Minibinder against a MarR family transcriptional regulator: a trial-by-trial tutorial

The target is a MarR family transcriptional regulator from *Nonomuraea phyllanthi*; the sequence shown may be one domain of it. MarR family proteins typically bind DNA and control gene expression.

Target sequence: MVLNSLAAAEAAGLNATDYHALNLLDLTGPLTSGELAVRAGLTTGATTRLIDRLERGGHARRVPDPADRRKVMVESAGTPEGLIAAARNA

The binder is a 70-residue minibinder, with a loop leading into two helices.

Starting design: DDDDDDFDIDAEYLKRQLETMQDTAQQAMDRVKAAAKSGDPAATARFAARYVSKLFNNYEYYAYLRKKLS

The predicted pose of the binder on its target:
Amino acid sequence: MVLNSLAAAEAAGLNATDYHALNLLDLTGPLTSGELAVRAGLTTGATTRLIDRLERGGHARRVPDPADRRKVMVESAGTPEGLIAAARNA
Amino acid sequence: DDDDDDFDIDAEYLKRQLETMQDTAQQAMDRVKAAAKSGDPAATARFAARYVSKLFNNYEYYAYLRKKLS
């Protein structure tokens, strides 16, 4: 396999866990922080800090759930083309 | 300590990660199927390629976690 996701994470300034969470968001679409925590295998606190790191880096953002505006979803800020380019450059 | 920030990587954690990755893969496949119903073959092919790429990224992450266990 020619893709190297850990190298792509390093190039983006992300640790392995942060990059994995972004991959999950790209695969599933927007998730609540609780749904992300389950899939990433993290505590709720670790997930909140991870989301904060992704937002600070411009990789993710919190958005309202269109079905329930009281819920907050997390979504990847990257585009499909941008993620392919980062992986290729790794 | 209700909101434990630390995670321990052990065999049970890896088993749960594998199970959640399989669930994530199923949800991503459902999104590819939905895109295919939209009727644009080029967009469907690009979406499918991203799906395969992201699955390989998840596999590499699982391998990384397994290495930390050993």
């Amino acid at each position: 396999m020619v893709l190297n996701s850990l190298a792509a994470a390093e190039a983006a300034g992300l640790n392995a866990t942060d990059y994995h969470a972004l991959n999950l968001l790209d695969l599933t679409g927007p998730l609540t922080s609780g749904e992300l925590a389950v899939r990433a295998g993290l505590t709720t606190g670790a997930t909140t800090r991870l989301i904060d790191r992704l937002e600070r880096g411009g990789h993710a953002r919190r958005v309202p759930d269109p079905a329930d505006r009281r819920k907050v979803m997390v979504e990847s800020a990257g585009t499909p083309e941008g993620l392919i380019a980062a992986a290729r450059n790794a | 300590d209700d909101d434990d920030d630390d995670f321990d990587i052990d065999a049970e954690y890896l088993k749960r990660q594998l199970e959640t990755m399989q669930d994530t893969a199923q949800q991503a496949m459902d999104r590819v199927k939905a895109a295919a119903k939209s009727g644009d073959p080029a967009a469907t092919a690009r979406f499918a390629a991203r799906y395969v790429s992201k699955l390989f990224n998840n596999y590499e992450y699982y391998a990384y976690l397994r290495k930390k266990l050993s």

Structures and binding outcomes alike are computed with a structure prediction model; none is measured in the lab.

In the starting model, binder helix 1 places Y13 against target G41, D23 in a salt bridge with target R39, and R31 on the backbone around target L27. Helix 2 brings K54 to target D26 and Y61 to target A16, T17 and H20. In the loop, F7 touches target L42. Each trial changes the running best, which at first is this design. Try answering each question before reading on.

1. Is binding to the target worse or better with Q27I, a mutation in the middle of binder helix 1?
Prediction: Better. Q27I joins the running best. Q27 hydrogen-bonds to target R39; I27 gives that up and rests against target T28 instead. A likely reason is that a compact, nonpolar side chain suits this spot better than a polar amide.

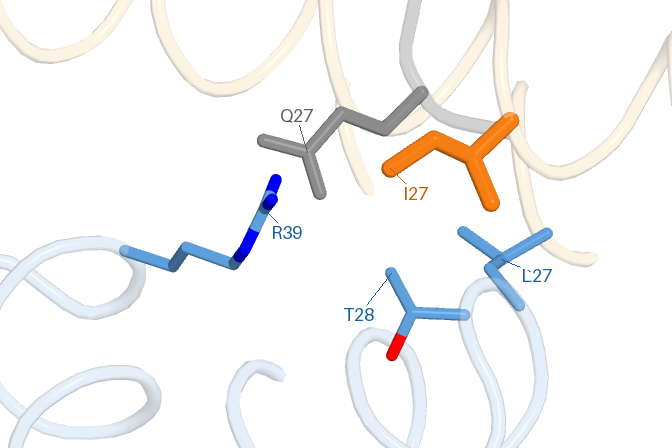
Q27I in close-up, with the old side chain gray, the new one orange, and target residues L27, T28 and R39 blue. These views use one predicted model apiece and draw its polar contacts as dashes; the text follows the consensus of the predictions, so the two can differ.

2. Would you be able to tell whether K54F, on binder helix 2, damages the interface with the target?
Prediction: Yes, binding likely suffers, and K54 stays. K54 forms a salt bridge with target D26 and touches target L27. F54 reaches target L24 and L27 but has no salt bridge to offer. Perhaps a purely nonpolar ring wastes the polar partners nearby. Contacts from binder T24, L55 and N57 also thin out.

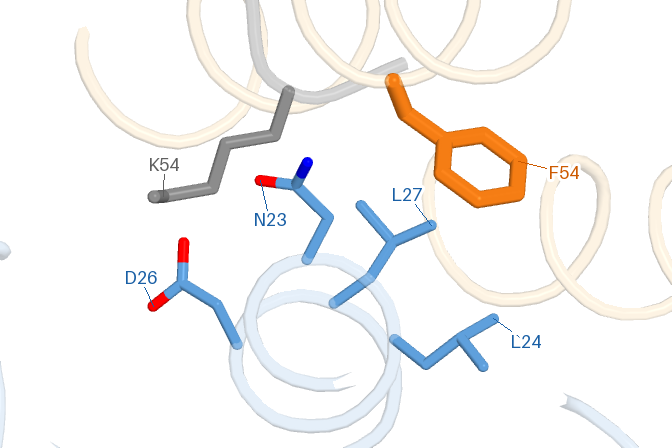
K54F in close-up, with target residues N23, L24, D26 and L27.

3. Tell me plainly: does Y64F, near the end of binder helix 2, help or harm binding?
Prediction: Neither, really. The running best keeps Y64. Y64 lies against target A16, while F64 has no lasting contact with the target. Elsewhere, binder N57 picks up a hydrogen bond to target Y19. The tyrosine's hydroxyl probably contributes little here, since removing it costs nothing noticeable.

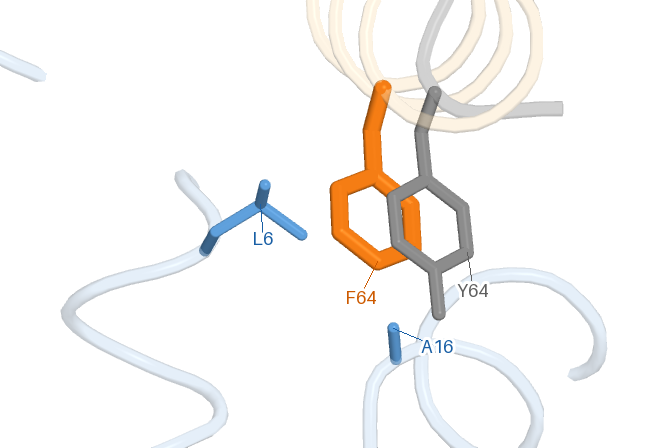
Y64F in close-up, with target residues L6 and A16.

4. Up, down, or flat: binding after I27Y, at the helix 1 position changed in trial 1?
Prediction: Down. I27 remains. It sits against target T28, but the model doesn't place the Y27 variant reliably, so its new contacts can't be read. One plausible reason is size: tyrosine is much bulkier than isoleucine and may not fit the same space.

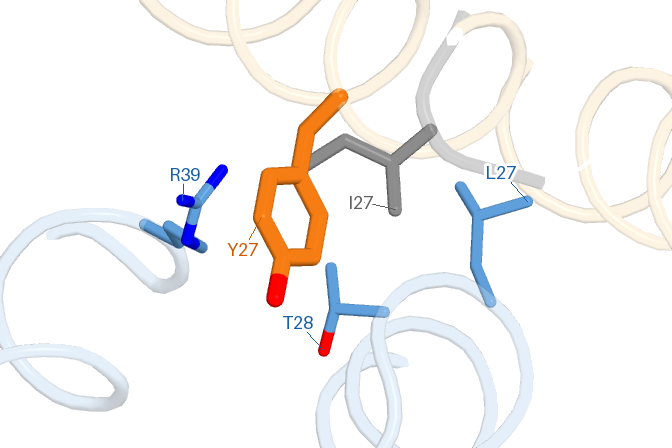
I27Y in close-up, with target residues L27, T28 and R39.

5. Suppose a panel of designs includes D23A/I27L, both on binder helix 1. Does the pair make the binder stick better to the target?
Prediction: No, it makes binding far worse, and neither mutation is kept. D23 holds a salt bridge with target R39, and I27 touches target T28. The variant's placement is too uncertain to show what replaces them. Alanine has no charge to pair with R39, which may explain part of the loss, but the trial can't divide the blame.

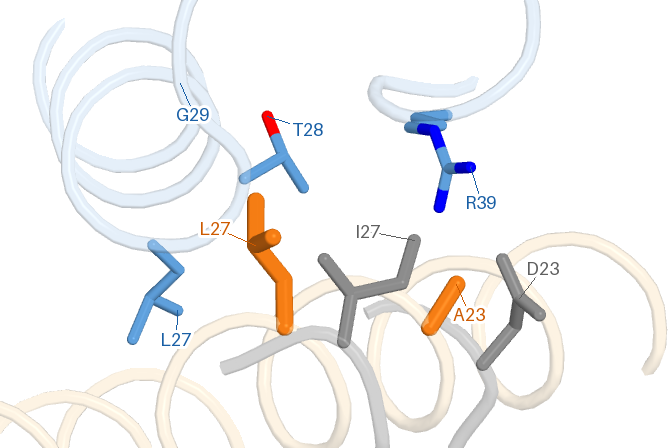
D23A/I27L laid onto the earlier design's pose, with target residues L27, T28, G29 and R39.

6. Does the Y13Q/T24V variant, with both mutations on binder helix 1, retain, exceed, or fall short of the binding of the running best?
Prediction: It falls short, so Y13 and T24 stay. Y13 touches target G41 and hydrogen-bonds to its backbone. T24 lies against target L24, L27 and T28 and hydrogen-bonds to R39. The variant has no dependable placement. Valine's side chain cannot hydrogen-bond, a possible cost, though the two mutations aren't separated.

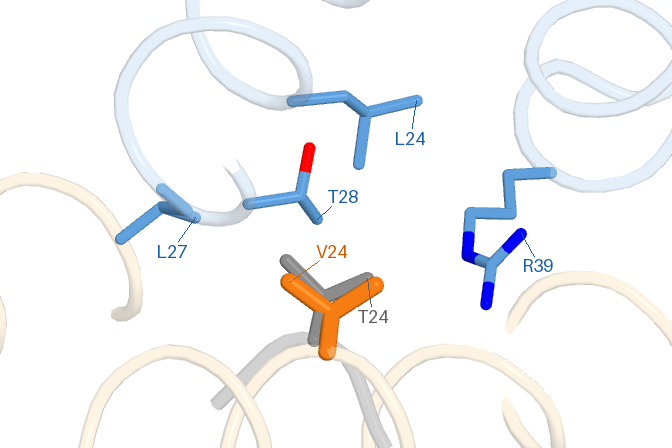
T24V in close-up, with target residues L24, L27, T28 and R39.

7. Is binding worse or better with F7V/Y13M, one mutation in the binder's loop and one on helix 1?
Prediction: Worse. The running best is unchanged. F7 covers target G41, L42 and T43, whereas V7 only comes near T17. M13 still touches target G41 but loses the hydrogen bond to its backbone, as methionine has no hydroxyl. Binder Y64 also leaves target A16. Less contact overall may explain the drop; neither mutation can be singled out.

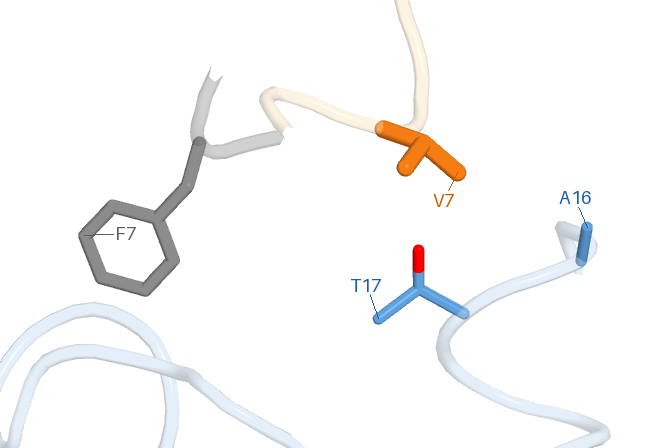
F7V in close-up, the old binder laid onto the new pose, with target residues A16 and T17.

8. Can you tell whether I27E, again on binder helix 1, damages the interface?
Prediction: Yes, binding likely suffers badly, and I27 is retained. The isoleucine's contact with target T28 has no readable replacement, because the variant isn't placed with confidence. The likely problem is polarity: glutamate puts a negative charge where a nonpolar side chain sat.

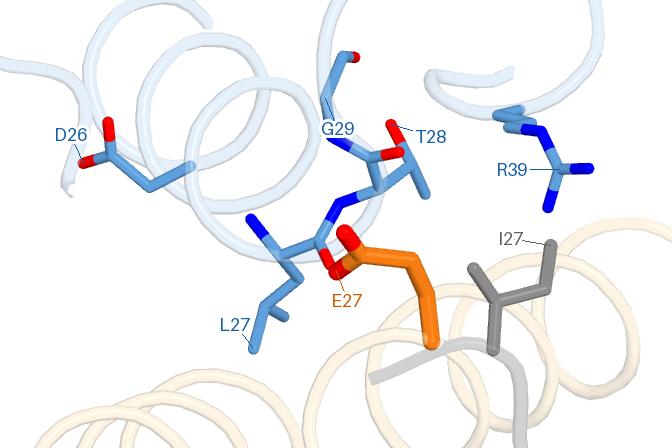
I27E laid onto the earlier design's pose, with target residues D26, L27, T28, G29 and R39.

9. Tell me plainly: does Y13E/N57H, with one mutation on each binder helix, help or harm?
Prediction: Harms. Neither mutation goes forward. Y13's contact and backbone hydrogen bond at target G41 shrink to E13 merely lying near V38 and G41. H57 keeps N57's contact with target S5 and adds N23. Binder D6 gains a salt bridge with target R49, but F7 loses G41 and T43. Losing the tyrosine's aromatic ring may matter, though the pair hides each mutation's share.

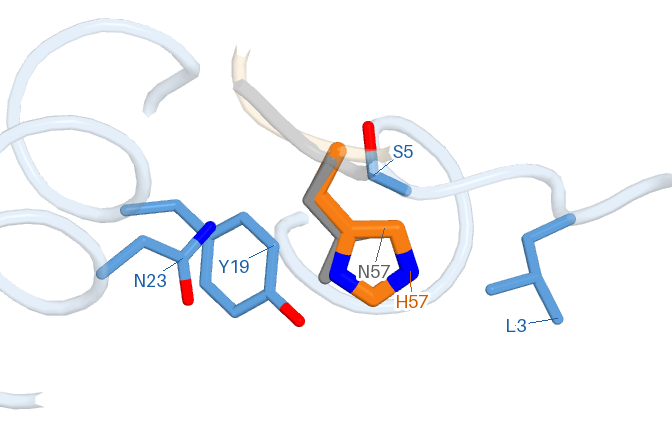
N57H in close-up, with target residues L3, S5, Y19 and N23.

10. Up, down, or flat: binding after T24N, on binder helix 1?
Prediction: Down, by a large margin. T24 stays. It touches target L24, L27 and T28 while hydrogen-bonding to R39, and the N24 variant has no trustworthy placement. Asparagine is polar but lacks threonine's methyl group, so it is probably a poorer neighbor for two leucines.

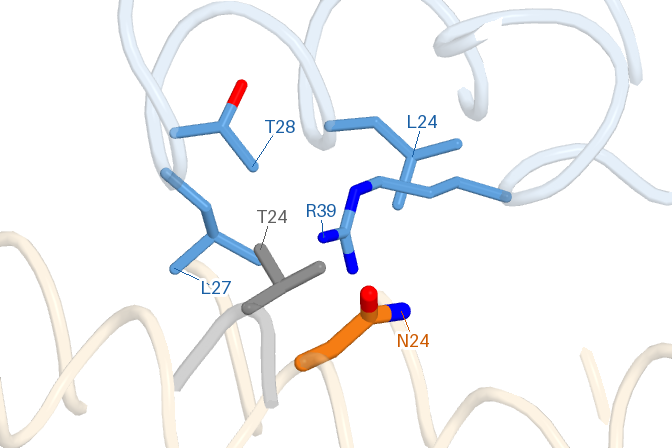
T24N in close-up, with target residues L24, L27, T28 and R39.

11. Next in the panel is A35T/K54R, at the end of binder helix 1 and on helix 2. Does it improve binding?
Prediction: No, binding stays roughly where it was, and the running best keeps A35 and K54. Position 35 has no lasting target contact before or after. R54 preserves the salt bridge with target D26 and the contact with L27, adding one with N23. Swapping one positive charge for another plausibly changes little.

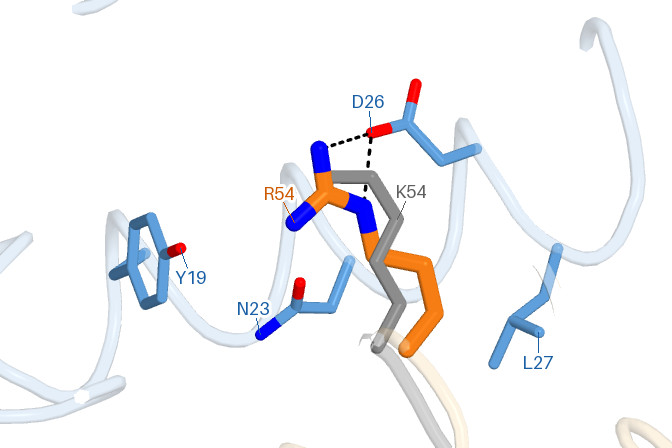
K54R in close-up, with target residues Y19, N23, D26 and L27.

12. Does Q17E/R31Y, both on binder helix 1, retain, exceed, or fall short of the running best's binding?
Prediction: It falls far short, and both original residues remain. Q17 is only loosely near target V38 through G41. R31 hydrogen-bonds to the backbone of target L27 and T28 and touches T28. The variant's contacts can't be read reliably. Tyrosine lacks arginine's charge and has fewer polar groups, which may hurt, but Q17E could contribute too.

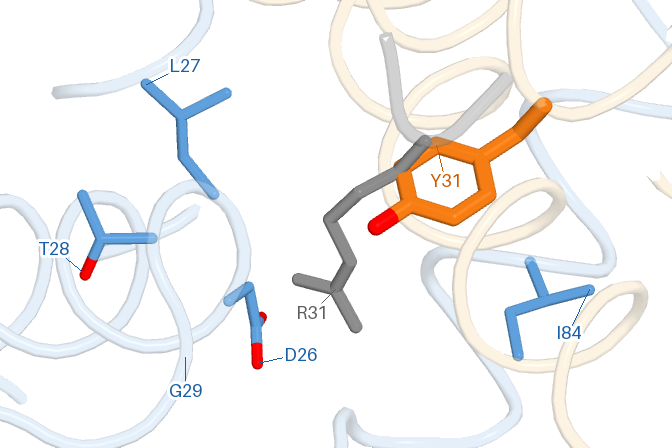
R31Y in close-up, with target residues D26, L27, T28, G29 and I84.

13. Is binding worse or better with F7V/K54N, in the binder's loop and on helix 2?
Prediction: Better. Both mutations enter the running best. V7 keeps only target L42 from F7's contacts. N54 gives up the salt bridge with target D26 but hydrogen-bonds to N23 through both its side chain and its backbone. The binder also shifts, gaining a D6 salt bridge with target R49 and a Q17 hydrogen bond to H20. An amide facing target N23 is perhaps a good polar match, but the credit belongs to the pair.

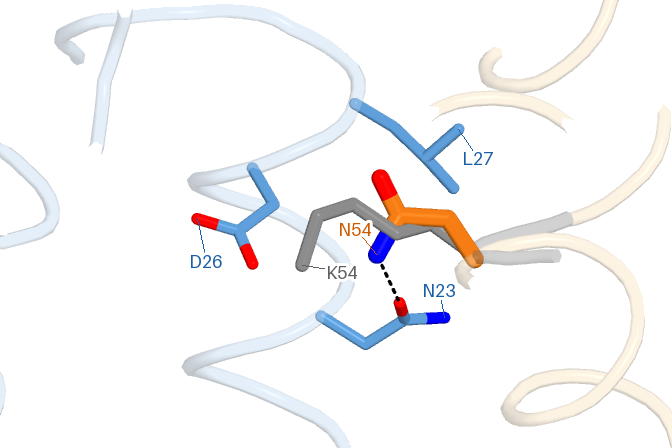
K54N in close-up, with target residues N23, D26 and L27.

14. Would T24V/E60I, on binder helices 1 and 2, damage the interface?
Prediction: Yes, binding likely suffers heavily, so T24 and E60 stay. V24 touches the same target residues as T24: L24, L27 and T28. E60 hydrogen-bonds to target Y19 and the backbone of L6; I60 touches only V2. The binder shifts, and N54 loses its hydrogen bonds to target N23. Isoleucine's inability to hydrogen-bond may contribute, though the mutations came together.

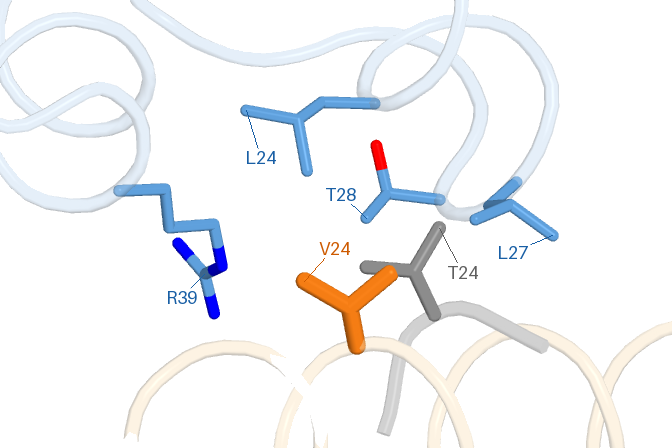
T24V in close-up, with target residues L24, L27, T28 and R39.

15. Tell me plainly: does N54R, on binder helix 2, help or harm?
Prediction: Harms. N54 holds its place. R54 forms a salt bridge with target D26 but loses both hydrogen bonds to N23. The binder shifts again, and Q17 loses its hydrogen bond to target H20. Apparently the regained charge pair doesn't make up for the lost polar match.

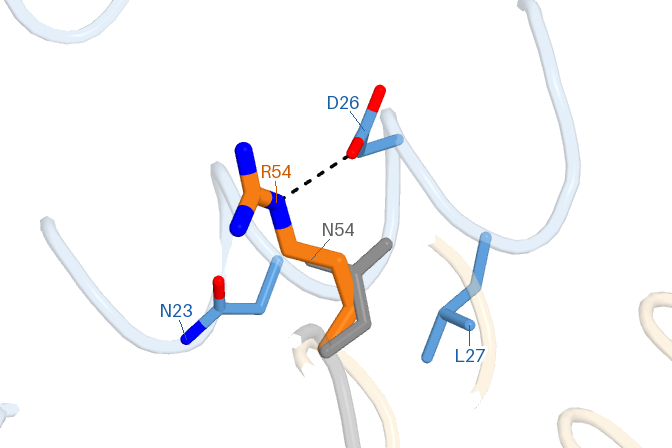
N54R in close-up, with target residues N23, D26 and L27.

16. Up, down, or flat: binding after N58M, one turn further along binder helix 2?
Prediction: Up. N58M is carried forward. N58 hydrogen-bonds to target N23, while M58 lies against L27. With a shift in pose, Y13 returns to the backbone of target G41 and E60 hydrogen-bonds to S5, though Q17 loses two hydrogen bonds. A nonpolar side chain probably suits target L27 better than an amide does.

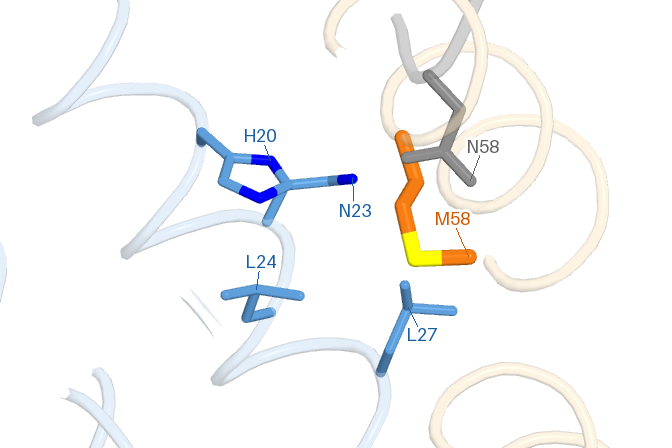
N58M in close-up, with target residues H20, N23, L24 and L27.

17. Does the pair Y13E/N54R, one mutation on each binder helix, make the binder stick better?
Prediction: No, it makes binding worse, and the running best is untouched. E13 is merely near target G41, without Y13's backbone hydrogen bond. R54 has a salt bridge with target D26 but not N54's backbone hydrogen bond to N23. As in trial 15, added charge at position 54 seems no substitute for asparagine, though Y13E may share the blame.

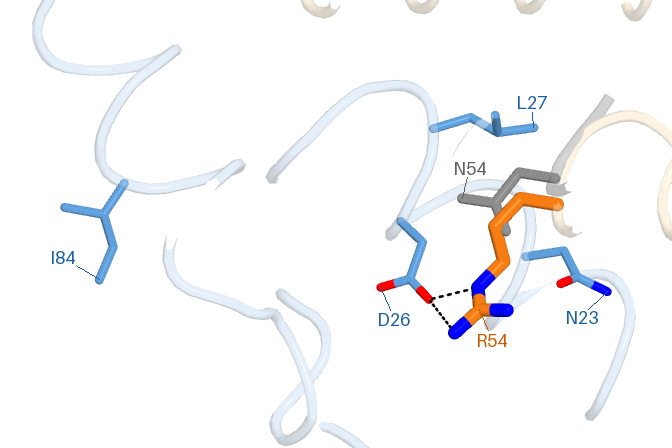
N54R in close-up, with target residues N23, D26, L27 and I84.

18. Does Y51M/Y64R, both on binder helix 2, retain, exceed, or fall short of the running best's binding?
Prediction: It exceeds it, and both mutations are adopted. Y51 is only loosely near target L27; M51 lies against D26 and L27. R64 keeps Y64's contact with target L6 but drops A16. Binder L55 gains contact with target L27, while E60 loses its hydrogen bond to S5. Methionine's nonpolar side chain may suit L27, but the pair can't show which mutation matters more.

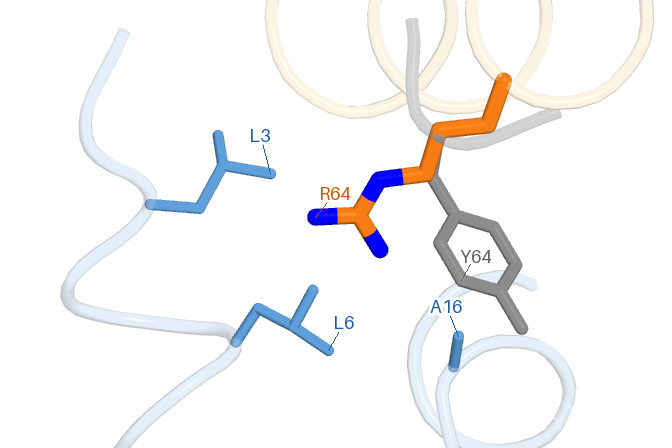
Y64R in close-up, with target residues L3, L6 and A16.

19. Is binding worse or better with T20N/L55H, on binder helices 1 and 2?
Prediction: Far worse. T20 and L55 stay. T20 is only near target V38 and R39, while L55 lies against L27. The variant has no reliable placement, so its contacts are unknown. Histidine is more polar than leucine and may be a poor partner for target L27, but T20N isn't ruled out as a cause.

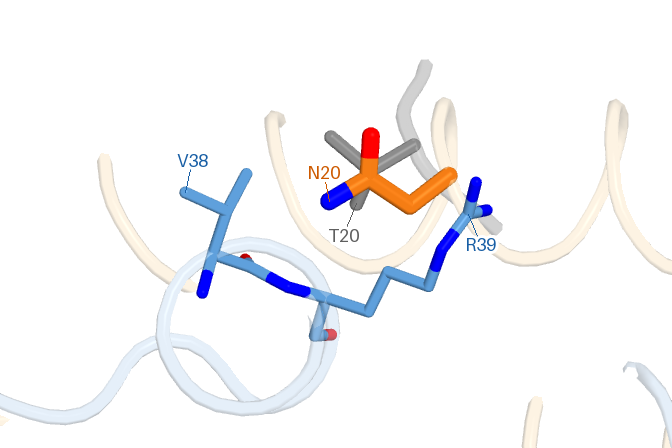
T20N laid onto the earlier design's pose, with target residues V38 and R39.

The overall best is the design from trial 18, carrying F7V, Q27I, Y51M, K54N, N58M and Y64R. Its predicted binding is far better than the starting design's, and its modelled interface is confident.

Final design: DDDDDDVDIDAEYLKRQLETMQDTAQIAMDRVKAAAKSGDPAATARFAARMVSNLFNMYEYYARLRKKLS

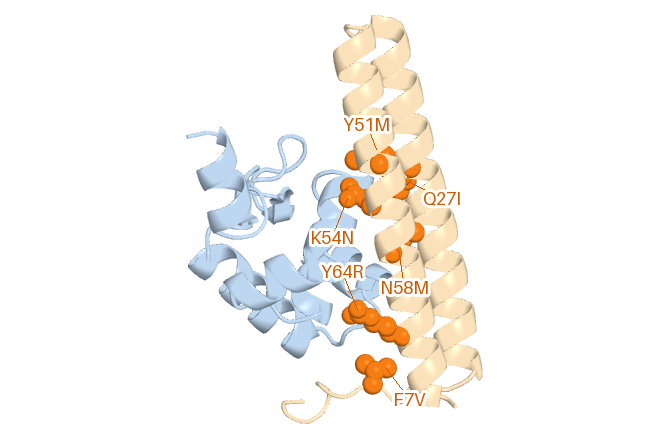
The whole final complex, target pale blue and binder pale orange, with side chains that differ from the start shown as orange spheres.

What does this target want from a binder? The predictions favor a nonpolar cluster around target L27, edged with specific polar contacts. In the final model, binder T24, A28, M51, N54, L55 and M58 all touch L27. Methionine at 58 is supported by a trial of its own; methionine at 51 was tested only alongside Y64R.

At position 27, isoleucine against target T28 is favored. Tyrosine and glutamate each do worse alone, while leucine was tried only with D23A. At 24, threonine both touches target L27 and hydrogen-bonds to R39. Asparagine alone is strongly disfavored, and valine appears only in losing pairs.

At 54, asparagine beside target N23 is favored over arginine, even though arginine pairs with D26. With lysine there, phenylalanine is worse and arginine, tested with A35T, is about equal.

Keeping Y13 at target G41, D23 at R39, R31 on the backbone near L27, and E60 looks prudent, but their replacements were tested only in pairs. Position 64 seems tolerant: phenylalanine changes little, and arginine appears in a winning pair. Valine at 7 appears in one losing and one winning pair, so its own effect is open.

Above all, the predictions advise against charge or bulk at position 27, and against giving up threonine at 24.